# Side-chain substitutions in a minibinder against a plant RNA helicase

The target is an RNA helicase from flowering plants (Mesangiospermae), possibly a single domain of it, and the ligand is a 91-residue minibinder. All structures and binding effects described here are computed rather than measured, and may be mistaken.

Target sequence: MANSNGGNINQWTGQPYSEKSKNLAVWQHRDEFLNAFRANQVLALVAQTGSGKSTQIPQFVLDDITSSDVCSKMMIACTQPQKVAVMSVSHRVAEEMGVTIGEEVGYKIKFEDCTSSRTVLKYV

Starting design: QLKLTAEDLPVLDFSDDDDDDDDSTLVTNKQGEDGRYFIVSYDIENSKNQTKEKELEIEDDGYIYREKVKIVFDEKGKIKEIELDAELKKQ

Modelled complex:
């Protein structure tokens, strides 16, 4: 179907990424992150709180891998420094991707599993 | 099963060097083969002279994936070494 649209279109919404997102510190270094991610099994990224790493880095990874038709079976799991942030971060990411929480983006906490067979990005 | 020292670990530092210790480290590990991948990302607060451990277990498509990470921070709050242990079982 439609080809990659220049790398700046959010493939989940079909719209350009917002200027708010593109002003986050991690967005300024997106290509640098992806180059390192592709070249290494393990990678560490240091950034300040509020830099967007918990919301944006998993989306960068998901976009990179889904642009390749080779990998059809994957799960991205993300931990938070504080468990209380799991639900809010996952809801924010689902909203940014234009998907329903519990579908492609979900979370799992002690007494609530909001995931499904469609989930590819899980906050825990 | 995997131990990396600061010399071997790719570290991207996007922090503002003028600020204090409100940085955190996102450790991303890719595990998998044959088109099946588990990608785990740990967000860990940096701490001087501390060792931090995280673990998780993921069930997906009949597989159970477990991973544990241990991160050692030096006296400046930088990563000295990382140890990862991962196991994949099919139910």
């Amino acid at each position: 179907m439609a080809n990659s649209n220049g790398g700046n279109i959010n493939q989940w919404t079909g719209q350009p990424y917002s200027e708010k997102s593109k002003n986050l510190a991690v967005w300024q270094h997106r290509d640098e992150f992806l180059n390192a991610f592709r070249a290494n099994q393990v990678l560490a990224l240091v950034a300040q709180t509020g830099s967007g790493k918990s919301t944006q880095i998993p989306q960068f990874v998901l976009d990179d891998i889904t642009s390749s038709d080779v990998c059809s079976k994957m799960m991205i799991a993300c931990t938070q420094p504080q468990k209380v942030a799991v639900m809010s971060v996952s809801h924010r990411v689902a909203e940014e991707m234009g998907v329903t929480i519990g579908e492609e983006v979900g979370y799992k906490i002690k007494f609530e599993d909001c995931t499904s067979s469609r989930t590819v990005l899980k906050y825990v | 099963q995997l131990k990396l020292t600061a010399e071997d670990l790719p570290v991207l530092d996007f922090s503002d060097d003028d600020d204090d210790d409100d940085d955190s480290t996102l450790v991303t590990n890719k595990q998998g083969e044959d088109g099946r991948y588990f990608i785990v990302s740990y967000d860990i607060e940096n701490s001087k002279n501390q060792t931090k451990e995280k673990e998780l277990e993921i069930e997906d498509d009949g597989y159970i994936y477990r991973e544990k990470v241990k991160i050692v921070f030096d006296e400046k709050g930088k990563i000295k070494e990382i140890e990862l242990d991962a196991e994949l079982k099919k139910q």

The site comprises two target strands, around V42–A47 and K73–Q80, with neighbouring loops and helices that present F33, F37, K53 and I57. Each step modifies the working design, the best so far, and is compared with it. Substituted residues always belong to the binder.

## 1. D19->T/N29->E/L84->V

N29 hydrogen-bonds to target Q41 and, like L84, touches target V42; D19 has no stable partner. With these substitutions, the binder is predicted to be weaker. E29 lies against target F37, and both V42 contacts disappear, which may contribute.

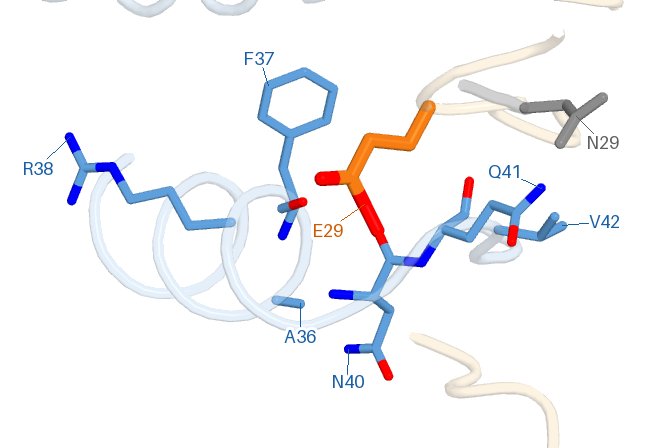
N29->E near target F37, Q41 and V42, with the old side chain gray, the new one orange and target residues blue. Throughout, dashed lines are the polar contacts of just the one model drawn; the text goes by what most predictions agree on, which may be fewer bonds.

## 2. V27->K

V27 only grazes target V42, L43 and A44. The binding prediction for V27->K is a large loss. Lysine finds no lasting partner, and its charge probably suits this nonpolar stretch poorly.

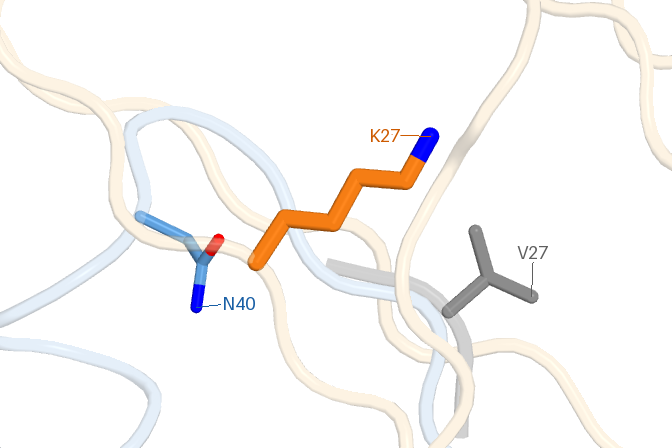
V27->K near target N40, with the old binder superimposed on the new pose.

## 3. K30->Y

K30 rests on target F37 and hydrogen-bonds to the target backbone at F37, N40 and Q41. Carrying tyrosine, the binder forms a weaker modelled interaction. Y30 merely brushes target Q41, suggesting that a rigid ring cannot replace a flexible, cationic donor here.

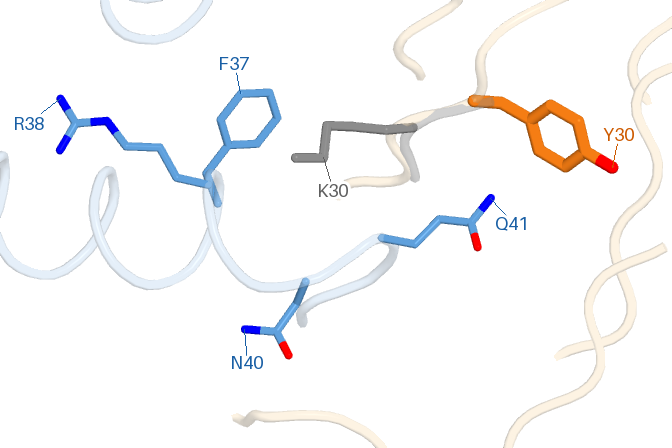
K30->Y beside target F37, N40 and Q41.

## 4. L12->K/D13->Y/T28->S

L12 nestles among target E32, F33, A36 and L43, while D13 touches target V46 and T28 target F37. These substitutions appear, computationally, to hurt binding. K12 forms a salt bridge with target E32 but leaves F33 and L43, and S28 leaves F37. The ion pair may not repay the lost hydrophobic contact.

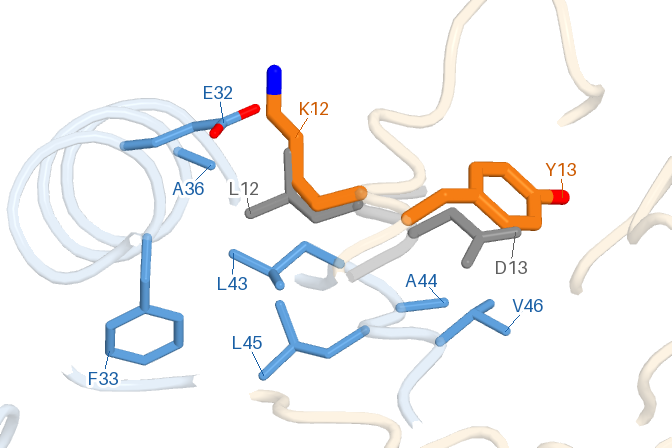
L12->K/D13->Y with target E32, F33, L43 and V46.

## 5. P10->R/Q31->K/V40->G

P10 touches target N40 and bonds to the backbone of target A44; Q31 and V40 make marginal contacts. The substituted binder is expected to be weaker. R10 adds contacts with target V42 and L43, so the loss is not readily explained, although glycine could destabilize the binder strand.

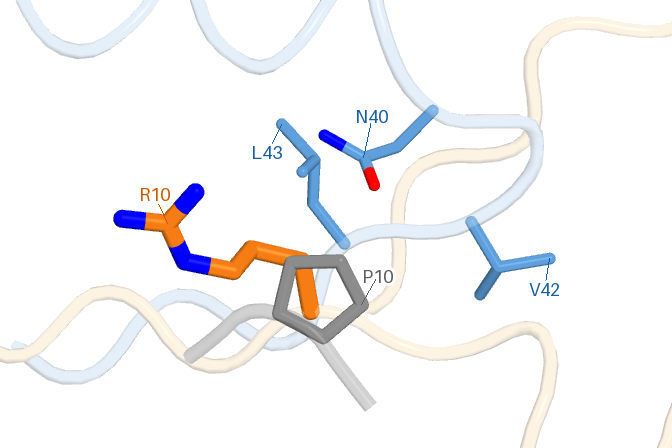
P10->R beside target N40, V42 and L43.

## 6. L4->E/L12->V/I79->W

L4 touches target V42, L12 sits against target F33 and its neighbours, and I79 skims target A44. The predicted result is a large loss. W79 contacts A44, but E4 largely releases V42 and V12 no longer reaches target F33, A36 or L43. The shorter side chain at 12 is one plausible cause.

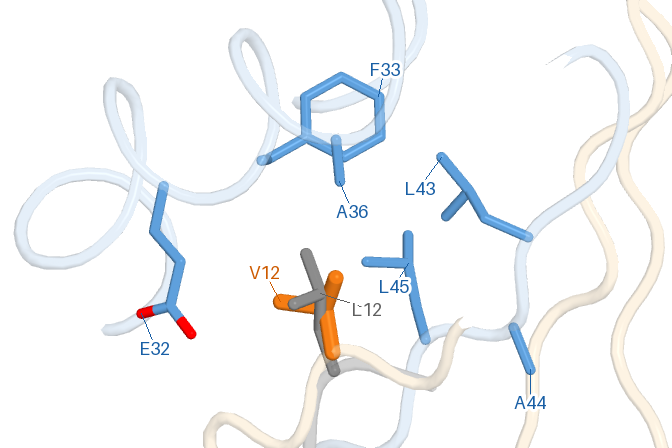
L12->V among target E32, F33, A36 and L45.

## 7. F14->Q/N29->F/K54->Y

F14 lies against target H29, E32 and L45, N29 bonds to target Q41, and K54 is peripheral. Carrying these substitutions, the binder forms a far weaker modelled interaction. It adopts a different pose in which Q14 has no stable partner, so individual effects cannot be separated.

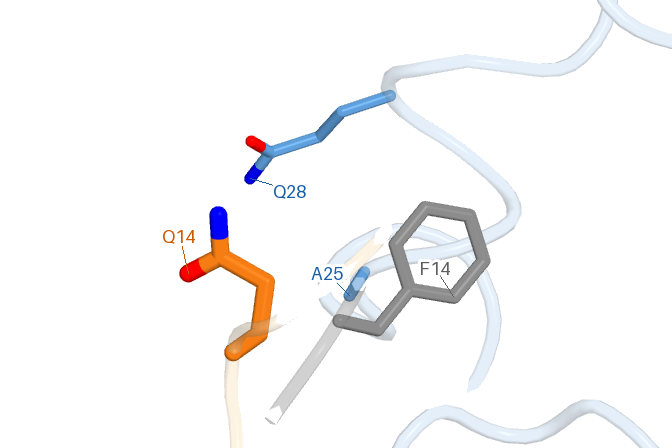
F14->Q near target A25 and Q28, with the old binder superimposed on the new pose.

## 8. N29->R

N29 contacts target Q41 and V42. Arginine is predicted to help binding, and this variant becomes the working design. R29 lies against target F37, hydrogen-bonds to the target backbone at F37, R38 and N40, and pairs main chains with target Q41. Its guanidinium group probably caps the carbonyls exposed at the helix end, which the glutamate and phenylalanine tried earlier cannot do. The binder strand also appears to slip by one residue, with V27 taking over the former contacts of T28.

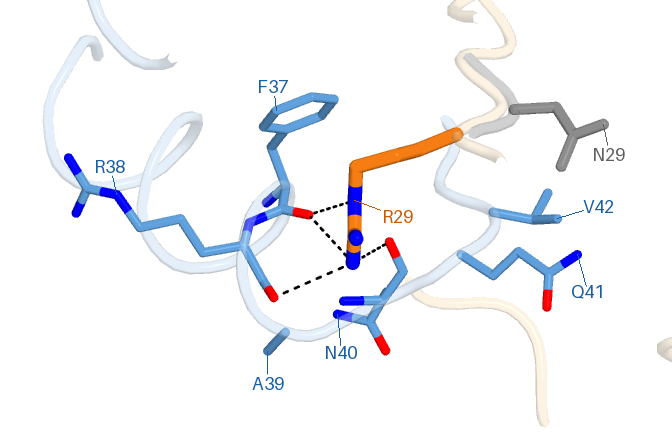
N29->R beside target F37, R38, N40 and Q41.

## 9. D13->A/V27->A/I39->R

V27 now touches target F37 and L43, I39 sits among target F37, V61, I65 and I76, and D13 grazes target V46. With these substitutions, the binder is predicted to be much weaker. The pose shifts, A27 keeps only its backbone bond, and R39 loses V61 and I65. Removing nonpolar bulk while introducing charge probably disrupts this hydrophobic cluster.

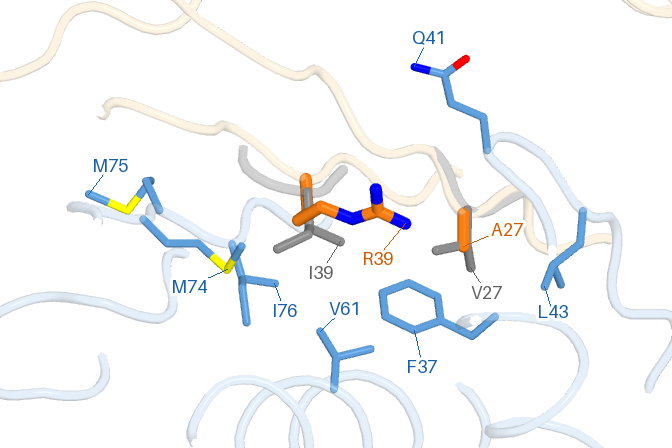
I39->R/V27->A around target F37, L43, V61 and I76.

## 10. P10->D

P10 touches target N40 and L43. The binding prediction for P10->D is a loss. Aspartate hydrogen-bonds to N40 but gives up L43. Since the arginine variant also fared worse, proline's restraint of the loop may matter more than added contacts.

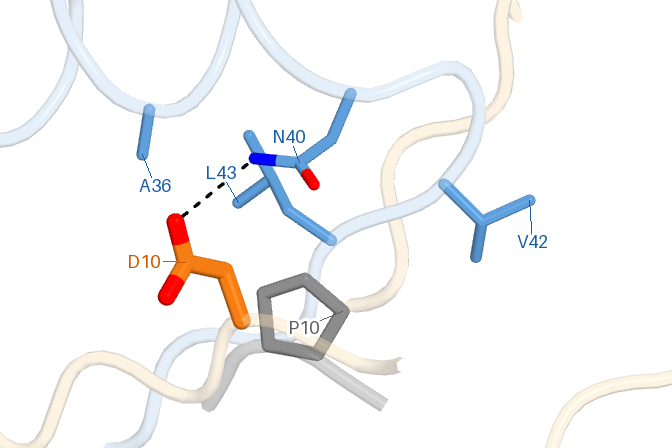
P10->D near target A36, N40 and L43.

## 11. D23->E/R36->K/L84->V

D23 bonds to target A47 and T49, R36 touches target K73, and L84 lies near target V42. This variant forms a weaker modelled interaction. E23 exchanges the T49 bond for a salt bridge with target K53, while K36 and V84 remain near their partners. The contacts offer no clear explanation.

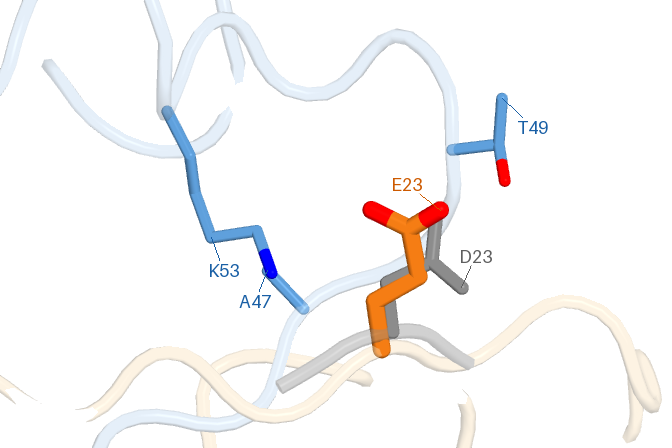
D23->E with target A47, T49 and K53.

## 12. V11->T/Y42->R/D43->N

V11 grazes target A44 and V46, Y42 touches target T79, and D43 hydrogen-bonds to target S54 and Q80. The combination appears binding-neutral in the prediction and is not retained. T11 gains firmer contact with A44, R42 loosens from T79, and N43 keeps S54 but loses Q80. Small effects may offset one another.

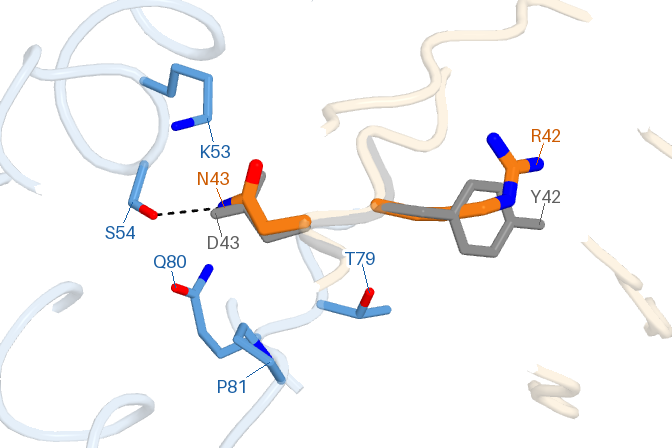
D43->N/Y42->R near target S54, T79 and Q80.

## 13. T25->I/Y37->E/D43->N

T25 pairs with target L45, Y37 covers target I65, S72 and M74, and D43 bonds to target S54 and Q80. The substituted binder is predicted to bind much like the working design, which stays. I25 adds contact with target K53 and N43 again holds S54. E37 retains only its backbone bonds to target K73 and M75, which may matter more than the ring.

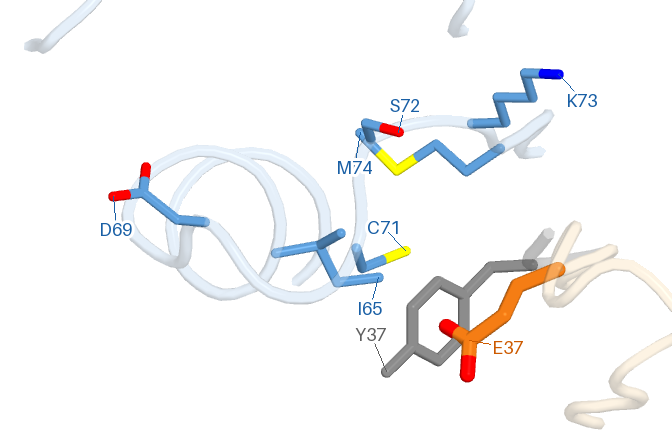
Y37->E near target I65, S72, K73 and M74.

## 14. V11->T/D23->S/S41->Q

V11 lies loosely by target A44, D23 bonds to target A47 and T49, and S41 touches target C78 while pairing with target A77 and T79. The predicted result is a gain, and all three substitutions are carried forward. T11 contacts A44 and S23 hydrogen-bonds to target K53. Binder Q41 keeps the pairing, reaches target I57 and P58, and bonds to the K53 backbone. Glutamine plausibly fills space that serine leaves empty, but no substitution is isolated.

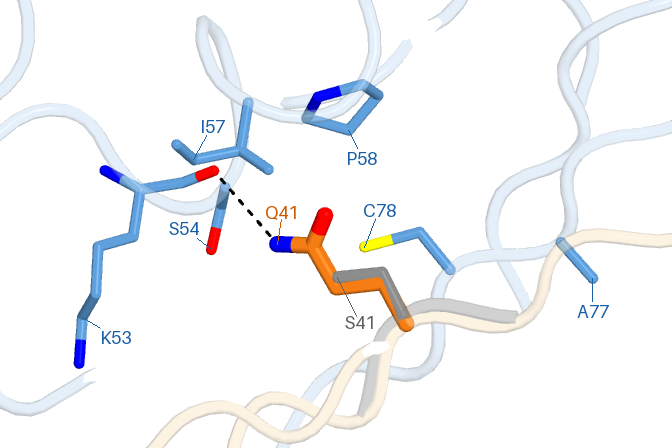
S41->Q among target K53, I57, P58 and C78.

## 15. L26->I

L26 touches target V42 and A44. Carrying isoleucine, the binder roughly matches the working design in modelled binding, and leucine stays. I26 keeps only A44, suggesting some tolerance in aliphatic shape.

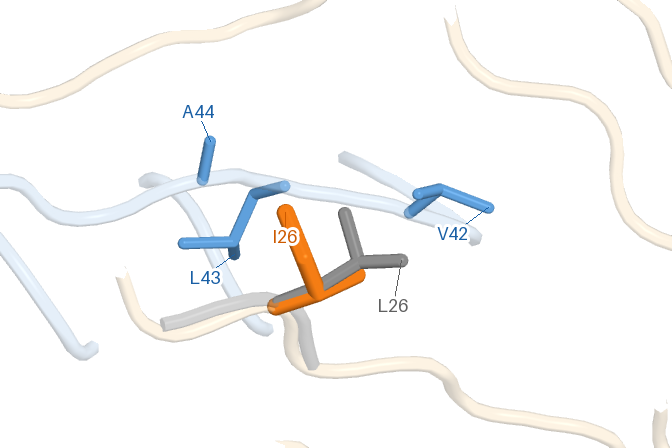
L26->I beside target V42 and A44.

## 16. F38->L

F38 makes slight contact with target M75. Leucine is predicted to hurt binding. L38 contacts M75 more firmly, yet distant hydrogen bonds to target Q48 and K53 are lost. The ring may support the binder's own structure.

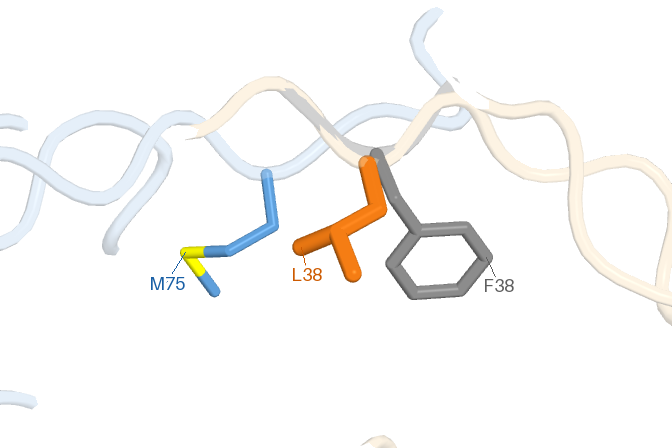
F38->L beside target M75.

## 17. F38->Y

The same lightly engaged phenylalanine now acquires a hydroxyl. The binder is expected to bind about as before, and F38 stays. Y38 also contacts target M75, so the difference from leucine probably reflects the retained aromatic ring.

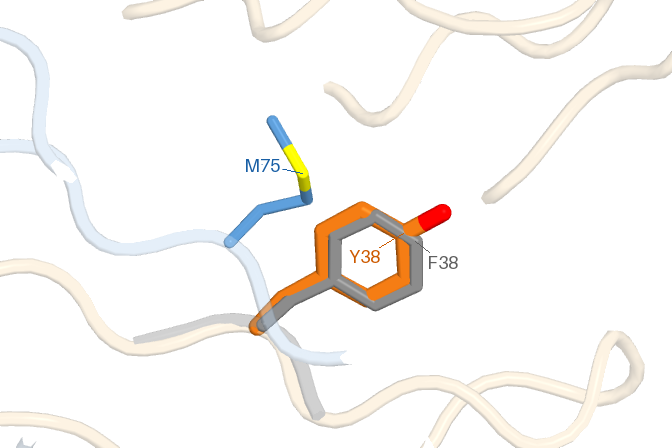
F38->Y beside target M75.

## 18. L12->F/Q41->H/I79->W

L12 touches target E32, F33, A36 and L45, binder Q41 reaches target K53, I57, P58 and C78, and I79 skims target A44. The binding prediction is a large loss. H41 preserves glutamine's contacts, whereas F12 trades F33 and L45 for target L43 and W79 presses against A44. Either of these two larger residues could cause crowding.

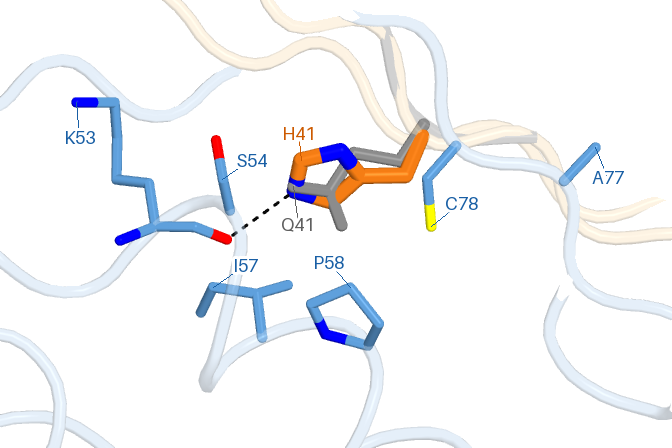
Q41->H among target K53, I57, P58 and C78.

## 19. L12->A

L12 supplies both hydrophobic contact and backbone bonds to target A44 and V46. Carrying alanine, the binder forms a far weaker modelled interaction. The backbone bonds survive, but all the side-chain contacts vanish and the pose shifts. This single substitution implicates leucine as an anchor, consistent with the lysine, valine and phenylalanine variants.

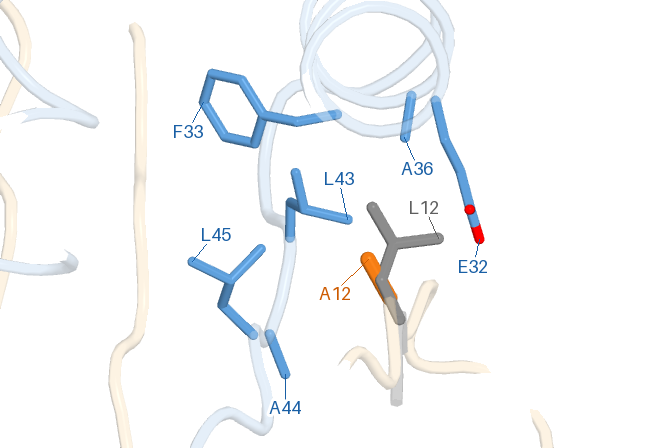
L12->A among target E32, F33, A36 and L45.

## The final design and the target's preferences

The best design is that of step 14, which carries V11->T/D23->S/N29->R/S41->Q. It is predicted to bind better than the starting design, with a confidently modelled interface.

Final design: QLKLTAEDLPTLDFSDDDDDDDSSTLVTRKQGEDGRYFIVQYDIENSKNQTKEKELEIEDDGYIYREKVKIVFDEKGKIKEIELDAELKKQ

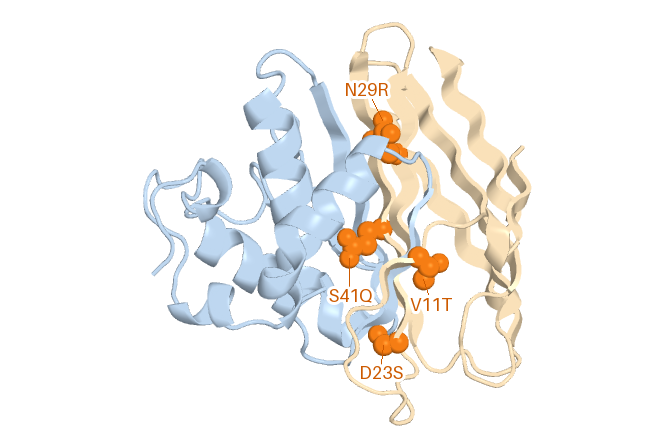
The final complex, with the target pale blue, the binder pale orange and side chains differing from the start as orange spheres.

The predictions favor a binder that pairs its backbone with both target strands and anchors them with fitted side chains. Leucine is preferred at binder position 12, against target F33, and arginine at 29, where the helix bearing target F37 ends. Proline at 10 and an aromatic ring at 38 are also favored. Evidence from combined substitutions supports keeping F14 and the nonpolar pair V27 and I39, and adopting T11, S23 and Q41, the last two offering hydrogen bonds to target K53.

Binder positions 26, 37, 42 and 43 appear more tolerant. The predictions discourage resizing L12, placing charge at 27 or 39 and, less certainly, introducing tryptophan at 79. A new salt bridge or hydrogen bond does not by itself improve predicted binding, particularly when hydrophobic contact is given up for it.